The target is an AraC-type arabinose-binding/dimerisation domain-containing protein from a Nitrospinota bacterium.

Target sequence: MITFIDTGACEWKTLGEGLGEAAEVVNRSLCGAKQIRASLRWLGAGERFEAEPLSGGHQLIYVMEGSGTVVLGEKEYEVGPGAGLYLGPGEGEALRGPDGSGGPLKAFHLIGEPQ

Starting antibody Fv, with heavy (HC) and light (LC) chains each numbered sequentially: VH: EVQLQQSGPELVKPGASVKMSCKASGYTSTAIDMHWVKQKPGQGLEWIGYIIPHDGDTKYNEKFKGKATLTSDKSSSTAYMELSSLTSEDSAVYYCARGASFAYWGQGTLVTVSA VL: DIVMTQSPATLSVTPGDRVSLSCRASQSVKDNLHWYRQKSHESPRLLIKYATTLQSGIPSRFSGSGSGSDFTLSINSVEPEDVGVYYCQNYIKDPATFGSGTKLEIK

The predicted pose of the binder on its target:
């Protein structure tokens, strides 16, 4: 069965101090998805998002708009629209919003867990 | 797999200072919050503050400003907390916890302030 | 500071019981609400993050519900290993605050 999801109608939530906003756009409730979850992330200046390591899961982060940085270990990587990041099992990273000169960083975050 | 190893117990005199450590292993980013939490014997949990090791940026609970100092060494993946001007009210177990949801915790460092 | 009020303070149950623990915030924390269990002589362990999301590695008998200022942690069939103190916590704004805890006992 094909389910159309209007991401503009999804519930946006403020995540907490310095963590920006997110909306779940793929989950069991919205479309019956059992092995994947996805969200949109919105990070303003100085805000941050952690893709926490998953022991058995895989993650994709795709930058849709704006600019920011990805921090892996001690190294920084500047990212903009079209940048993609894959995280395998046990891997995590931090994504940070712009330092004040661009529009907010908007990203798509997908988590897949095998059965 | 993220693991946090804290330094051993401390027995100290009133008026002294103590510095404890929290070493992280298994994570891929130094840009994730490392929080510190106090628990007095038989009591609940109290947030002290956090540090982001990558930048050295800190936030403190107002109750602990002047009492606690957070520092880090990102090359060794170690966060530090120093408590100054110790009194019996500082006797507690101190935990480090990583991530916005405090997803990983160290085993705790017992500090006993005794005359 | 946001005051987190947990009830009941102590809950005594029999293995297999379904239980619910309450956490109320003095003002809206939206979905910034996390649940932890602390067993005797151990550090806290994250069970539920952001009100409803089960942490990886936590048994499915644990679930969370609520939003805004009223939250519930549910255990649909208590096991002996679930004994401990359960805390709720938010960090929607400075400072992060914890509830006073609910002690879960078996009997």
């Amino acid at each position: 069965m094909i389910t159309f999801i209007d991401t503009g109608a999804c519930e946006w939530k403020t995540l907490g101090e310095g963590l920006g906003e997110a909306a779940e756009v793929v989950n069991r409730s919205l479309c019956g998805a059992k092995q994947i979850r996805a969200s949109l992330r919105w990070l303003g200046a100085g805000e941050r998002f952690e893709a926490e390591p998953l022991s058995g899961g895989h993650q994709l982060i795709y930058v849709m708009e704006g600019s920011g940085t990805v921090v892996l270990g001690e190294k920084e990587y500047e990212v903009g629209p079209g940048a993609g990041l894959y995280l395998g099992p046990g891997e995590g990273e931090a994504l940070r919003g712009p330092d004040g000169s661009g529009g907010p960083l908007k990203a798509f975050h997908l988590i897949g867990e095998p059965q | 797999e993220v693991q946090l190893q804290q330094s051993g117990p401390e027995l100290v005199k009133p008026g002294a200072s103590v510095k404890m450590s929290c070493k992280a292993s298994g994570y891929t980013s130094t840009a994730i919050d490392m929080h510190w939490v106090k628990q007095k014997p038989g009591q609940g949990l109290e947030w002290i503050g956090y540090i982001i090791p990558h930048d050295g940026d800190t936030k403190y609970n107002e109750k602990f400003k002047g009492k606690a100092t957070l520092t880090s060494d990102k090359s060794s993946s170690t966060a530090y907390m120093e408590l100054s001007s110790l009194t019996s009210e500082d006797s507690a177990v101190y935990y480090c916890a990583r991530g916005a949801s405090f997803a990983y915790w160290g085993q705790g460092t017992l500090v006993t302030v005794s005359a | 500071d946001i005051v987190m009020t947990q009830s009941p303070a102590t809950l005594s149950v029999t293995p297999g019981d379904r239980v619910s623990l309450s956490c109320r915030a003095s003002q809206s924390v939206k979905d910034n609400l996390h649940w932890y269990r602390q067993k005797s002589h151990e550090s806290p362990r994250l069970l539920i993050k952001y009100a409803t999301t089960l942490q990886s590695g936590i048994p499915s008998r644990f679930s969370g519900s609520g939003s805004g200022s009223d939250f519930t942690l549910s255990i649909n069939s208590v096991e002996p290993e679930d004994v401990g103190v359960y805390y709720c916590q938010n960090y929607i704004k400075d400072p992060a605050t914890f509830g006073s805890g609910t002690k879960l006992e078996i009997k």

All structures and outcomes here are computer predictions, and real binding may differ.

Problem: Is a gain, a loss or no change predicted from HC I32H?

Solution: A large loss. HC Ile32, in CDR-H1, rests against target Glu50 and Ala94. With histidine, the complex cannot be placed reliably, which suggests that a polar ring suits this spot poorly.

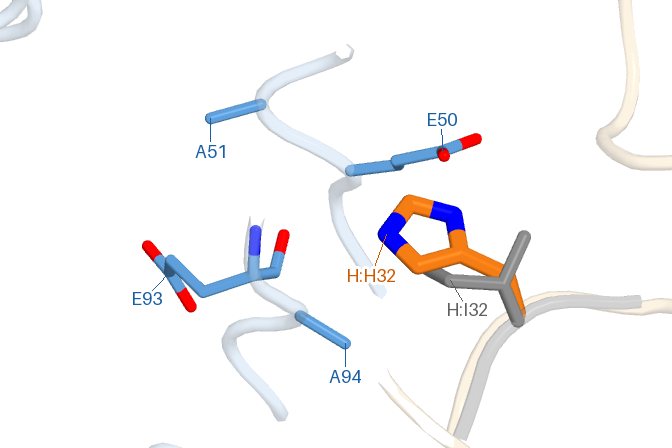
HC I32H overlaid on the earlier pose near target Glu50 and Ala94, with the old side chain gray, the new one orange and target residues blue. These views use one predicted model apiece and draw its polar contacts as dashes; the text goes by what most predictions agree on, which may be fewer bonds.

Problem: Assume LC D31E is introduced. Is binding predicted to drop?

Solution: No, it is predicted to rise, and this design becomes the running best. In CDR-L1, Asp31 forms a salt bridge with target Lys13. The longer glutamate keeps only packing there and approaches the like-charged target Glu11. HC Ser29 and Thr30 also lose hydrogen bonds, so the contacts do not explain the gain.

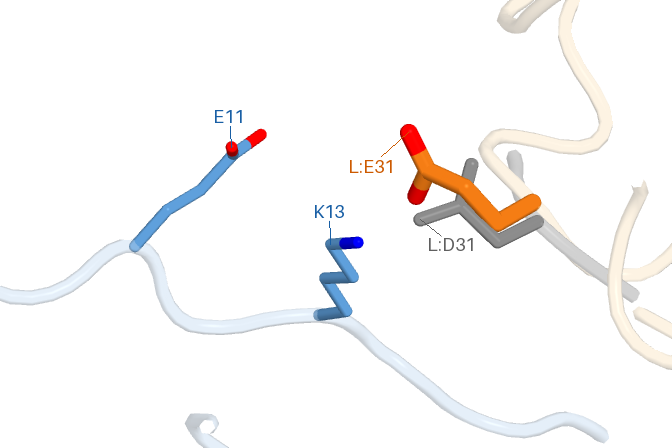
LC D31E beside target Glu11 and Lys13.

Problem: Is HC D33S bad news for predicted binding?

Solution: No, it is about neutral, and the swap is set aside. This CDR-H1 position trades a salt bridge with target Arg48 for hydrogen bonds to target Glu50. HC Ile32 gains packing, while HC Lys59 loses its salt bridge to target Glu17. The changes may simply cancel.

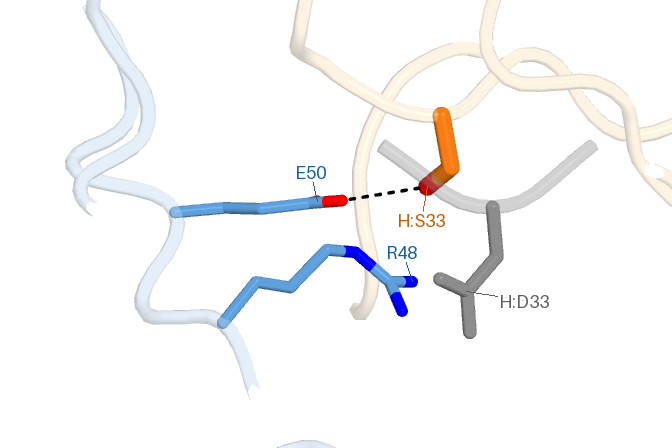
HC D33S beside target Arg48 and Glu50.

Problem: Which way does predicted affinity move with HC I52S and LC Y91F together?

Solution: Sharply downward. HC Ile52, in CDR-H2, lies against target Arg48, while LC Tyr91, in CDR-L3, packs against target Glu17 and shares a backbone hydrogen bond with it. The swaps remove greasy bulk and a hydroxyl, respectively. No dependable pose emerges, and neither can be blamed individually.

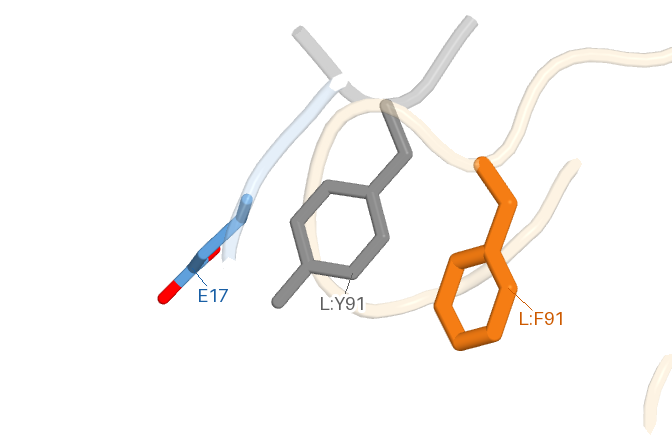
LC Y91F beside target Glu17.

Problem: Does HC I52E bring a predicted gain, loss or no change?

Solution: A large loss, with no trustworthy pose. Glutamate might seem a natural partner for target Arg48, but isoleucine's nonpolar packing against that residue apparently matters more than an opposite charge.

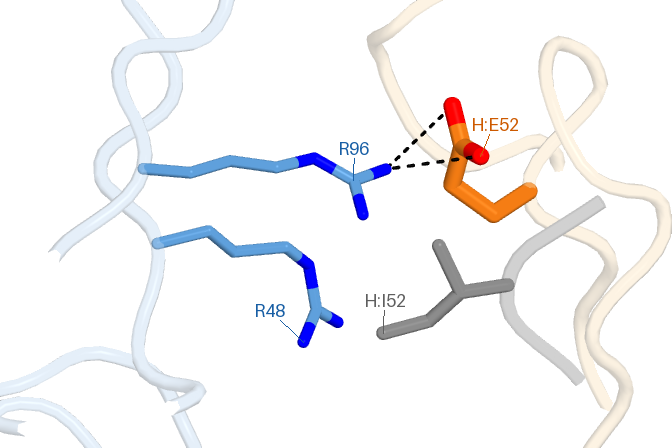
HC I52E near target Arg48 and Arg96.

Problem: Suppose the swap is HC I52L. Is binding expected to drop?

Solution: Yes, it is expected to drop. Leucine gives up the packing against target Arg48 and only grazes target Arg96, though HC Tyr27 picks up target Glu93. Since leucine is as large and greasy as isoleucine, shape probably matters here too.

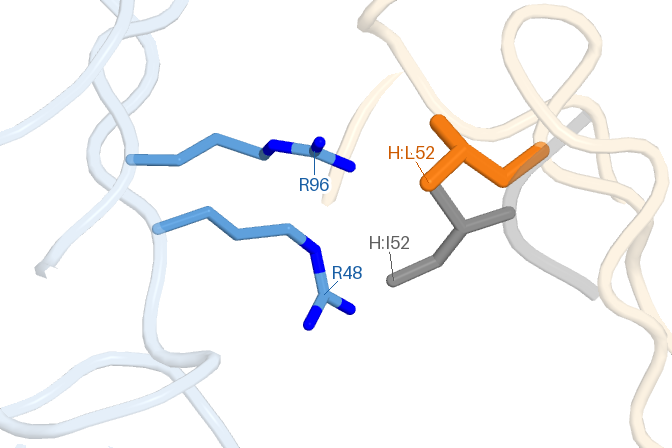
HC I52L near target Arg48 and Arg96.

Problem: Are HC I32K and LC D94Y together bad news for predicted binding?

Solution: Yes, it suffers badly, and the pose becomes uncertain. Lysine puts a charge where isoleucine meets target Glu50 and Ala94. Tyrosine removes a CDR-L3 negative charge near target Glu17. The histidine result makes HC position 32 the suspect, but this pair cannot prove it.

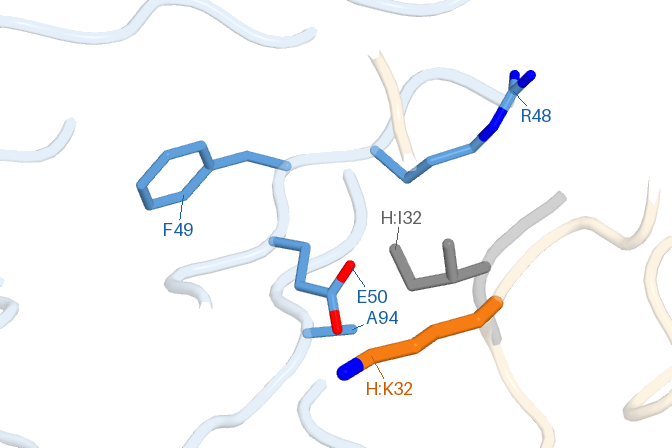
HC I32K overlaid on the earlier pose near target Arg48, Glu50 and Ala94.

Problem: Where does modelled affinity go with HC S29R plus LC Y91N?

Solution: Far downward, with no reliable pose. HC Ser29, in CDR-H1, only brushes target Glu93 and Ala94, and arginine is much larger. Asparagine removes the LC ring that lies against target Glu17. Either swap could be responsible.

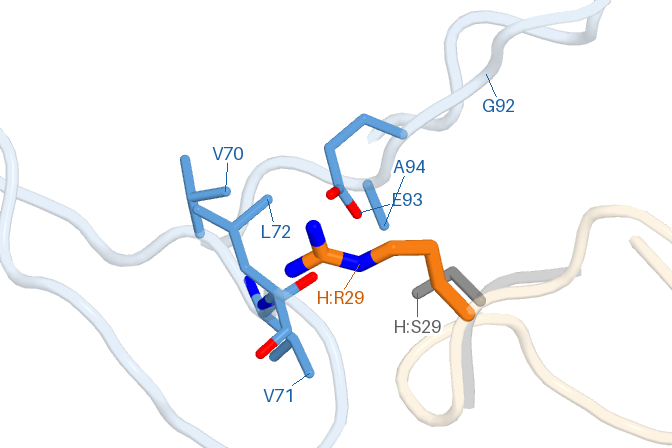
HC S29R overlaid on the earlier pose near target Val71, Glu93 and Ala94.

Problem: Is a gain, a loss or no change predicted from HC I32L with LC Y91W?

Solution: Essentially no change, so neither is kept. Leucine retains target Glu50 and Ala94 and adds Pro53, Gly92 and Glu93. Tryptophan loses tyrosine's contacts with target Glu17 and merely skims target Arg48. Elsewhere, HC Tyr50 and Lys59 lose polar contacts while HC Ser101 gains one. Leucine seems tolerated, though one swap may mask the other.

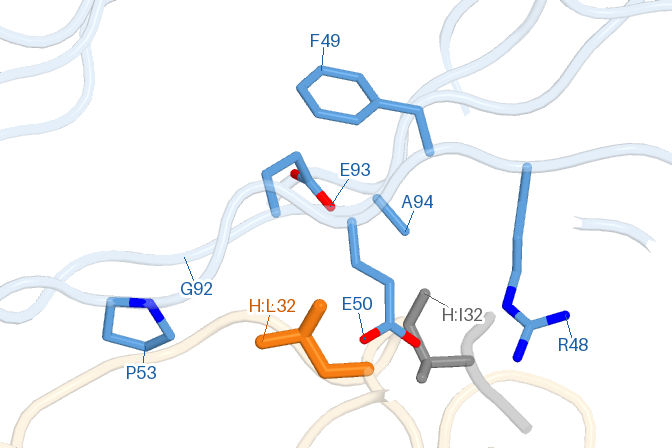
HC I32L among target Glu50, Pro53, Gly92, Glu93 and Ala94.

Problem: Assume HC S29R is introduced alone. Is binding predicted to drop?

Solution: Yes, steeply, and again no pose is dependable. Arginine is therefore enough to cause a large loss without LC Y91N. Although serine has little contact with target Glu93 and Ala94, there may be no room for a long side chain.

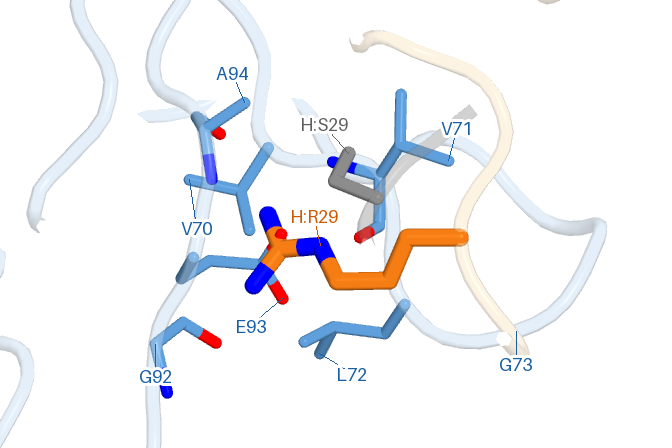
HC S29R overlaid on the earlier pose near target Val71, Gly73 and Glu93.

Problem: Is LC I92Y bad news for predicted binding?

Solution: No, it is good news: predicted binding rises, giving a new running best. In CDR-L3, Ile92 makes only glancing contact with target Thr14, Gly16 and Glu17. Tyrosine packs against Gly16 and forms a backbone hydrogen bond with Glu17. Glycine leaves the backbone exposed, which plausibly suits a flat ring.

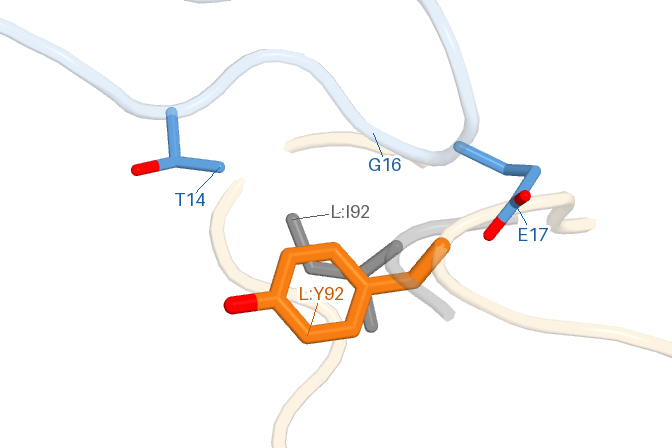
LC I92Y beside target Thr14, Gly16 and Glu17.

Problem: In which direction does predicted affinity move with LC N32V?

Solution: Upward, and the swap joins the running best. In CDR-L1, Asn32 hydrogen-bonds to the backbone of target Leu15. Valine instead nestles against target Thr14, Leu15 and Gly16, while LC Tyr50 takes over bonding to that backbone. The added packing seems to outweigh the loss of a salt bridge between LC Lys49 and target Glu52.

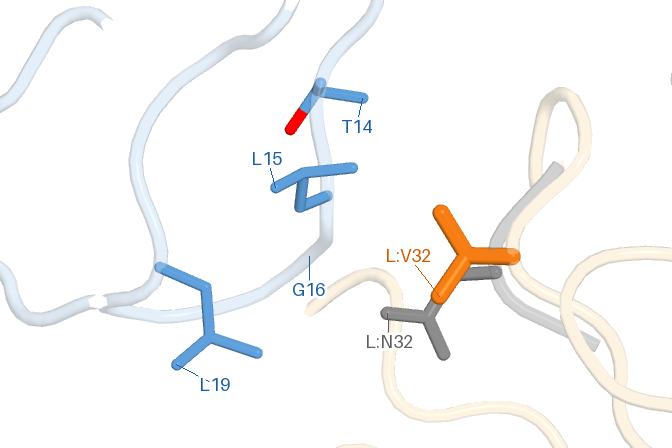
LC N32V near target Thr14, Leu15, Gly16 and Leu19.

Problem: Does LC E31W give a predicted gain, loss or no change?

Solution: A loss. LC Glu31 now has only faint contact with target Lys13, whereas tryptophan packs against Lys13 and Thr14 and hydrogen-bonds to the Thr14 backbone. These extra contacts do not account for the result, though losing the negative charge near lysine may contribute.

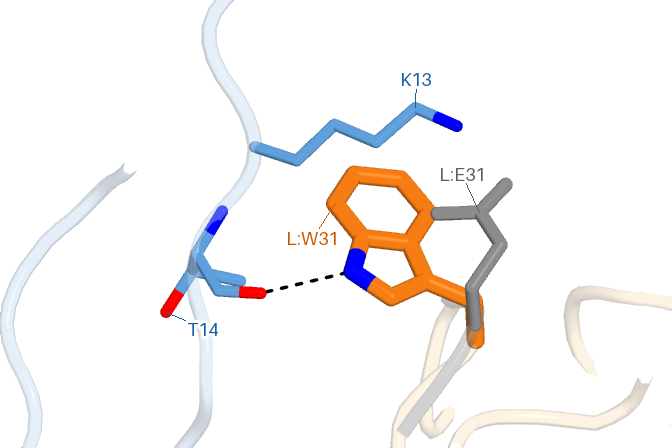
LC E31W beside target Lys13 and Thr14.

Problem: Suppose LC E31M and LC V32I are combined. Is binding expected to drop?

Solution: Yes, by a wide margin. Methionine loses glutamate's light touch on target Lys13 and finds no lasting partner. Isoleucine keeps target Leu15 and Gly16 but loses Thr14. Lost charge, extra bulk or both could be at fault.

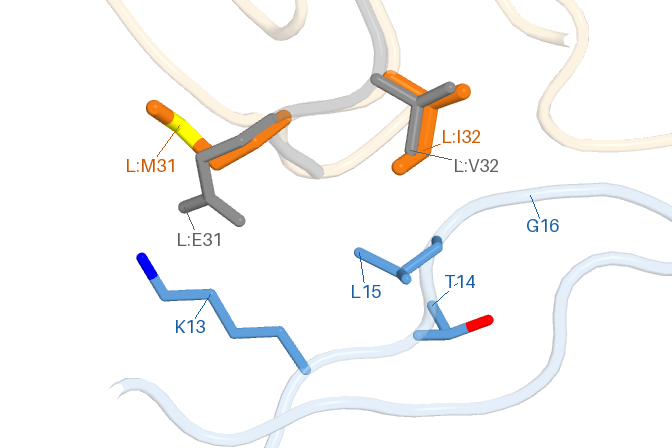
LC E31M and V32I near target Lys13, Thr14, Leu15 and Gly16.

Problem: Are HC D33S and LC D94L together bad news for predicted binding?

Solution: No, predicted binding improves, and both enter the running best. Serine replaces the salt bridge to target Arg48 with hydrogen bonds to both Arg48 and Glu50. Leucine removes a like charge beside target Glu17, keeps the packing and bonds to it through the backbone. HC Ser29 gains a hydrogen bond to target Glu93, while HC Arg98 loses its salt bridge to target Glu50. D33S alone is neutral in an earlier design, which hints at relieved repulsion, but D94L is never tested separately.

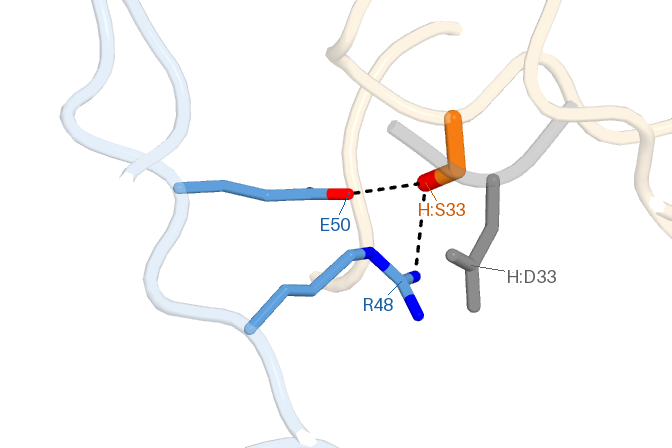
HC D33S beside target Arg48 and Glu50.

The best design overall carries HC D33S and LC D31E, N32V, I92Y and D94L. It is predicted to bind far better than the start, with a confidently modelled interface.

Final sequence: VH: EVQLQQSGPELVKPGASVKMSCKASGYTSTAISMHWVKQKPGQGLEWIGYIIPHDGDTKYNEKFKGKATLTSDKSSSTAYMELSSLTSEDSAVYYCARGASFAYWGQGTLVTVSA VL: DIVMTQSPATLSVTPGDRVSLSCRASQSVKEVLHWYRQKSHESPRLLIKYATTLQSGIPSRFSGSGSGSDFTLSINSVEPEDVGVYYCQNYYKLPATFGSGTKLEIK

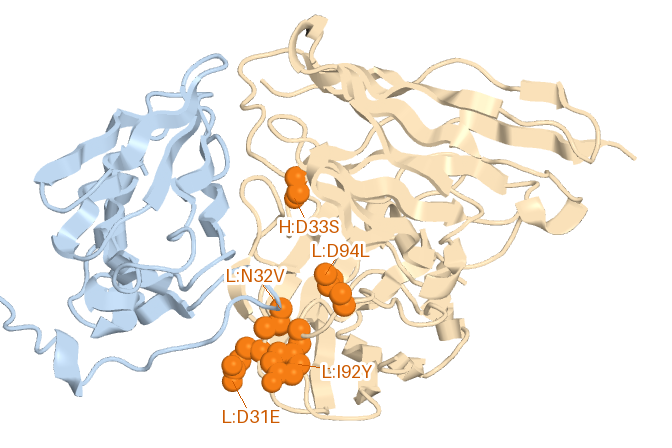
The final complex, with the target pale blue, the binder pale orange and side chains that differ from the start as orange spheres.

On the target's strands, the predictions favor isoleucine at HC 52 against Arg48, an aliphatic residue at HC 32 against Glu50, and a small serine at HC 29 by Glu93. HC His54 and Asp55, never varied, add polar contacts with target Glu76 and Arg96.

Along the target loop from Lys13 to Glu17, they favor glutamate at LC 31, compact valine at LC 32 and tyrosine at LC 92. Leucine at LC 94 is favored in combination with a hydrogen-bonding serine at HC 33. Tyrosine remains the cautious choice at LC 91, where no swap is tested alone.

The predictions argue against histidine and probably lysine at HC 32, arginine at HC 29, tryptophan at LC 31, and even a conservative swap at HC 52. Close fit appears to serve this target better than simply adding opposite charges or more contacts.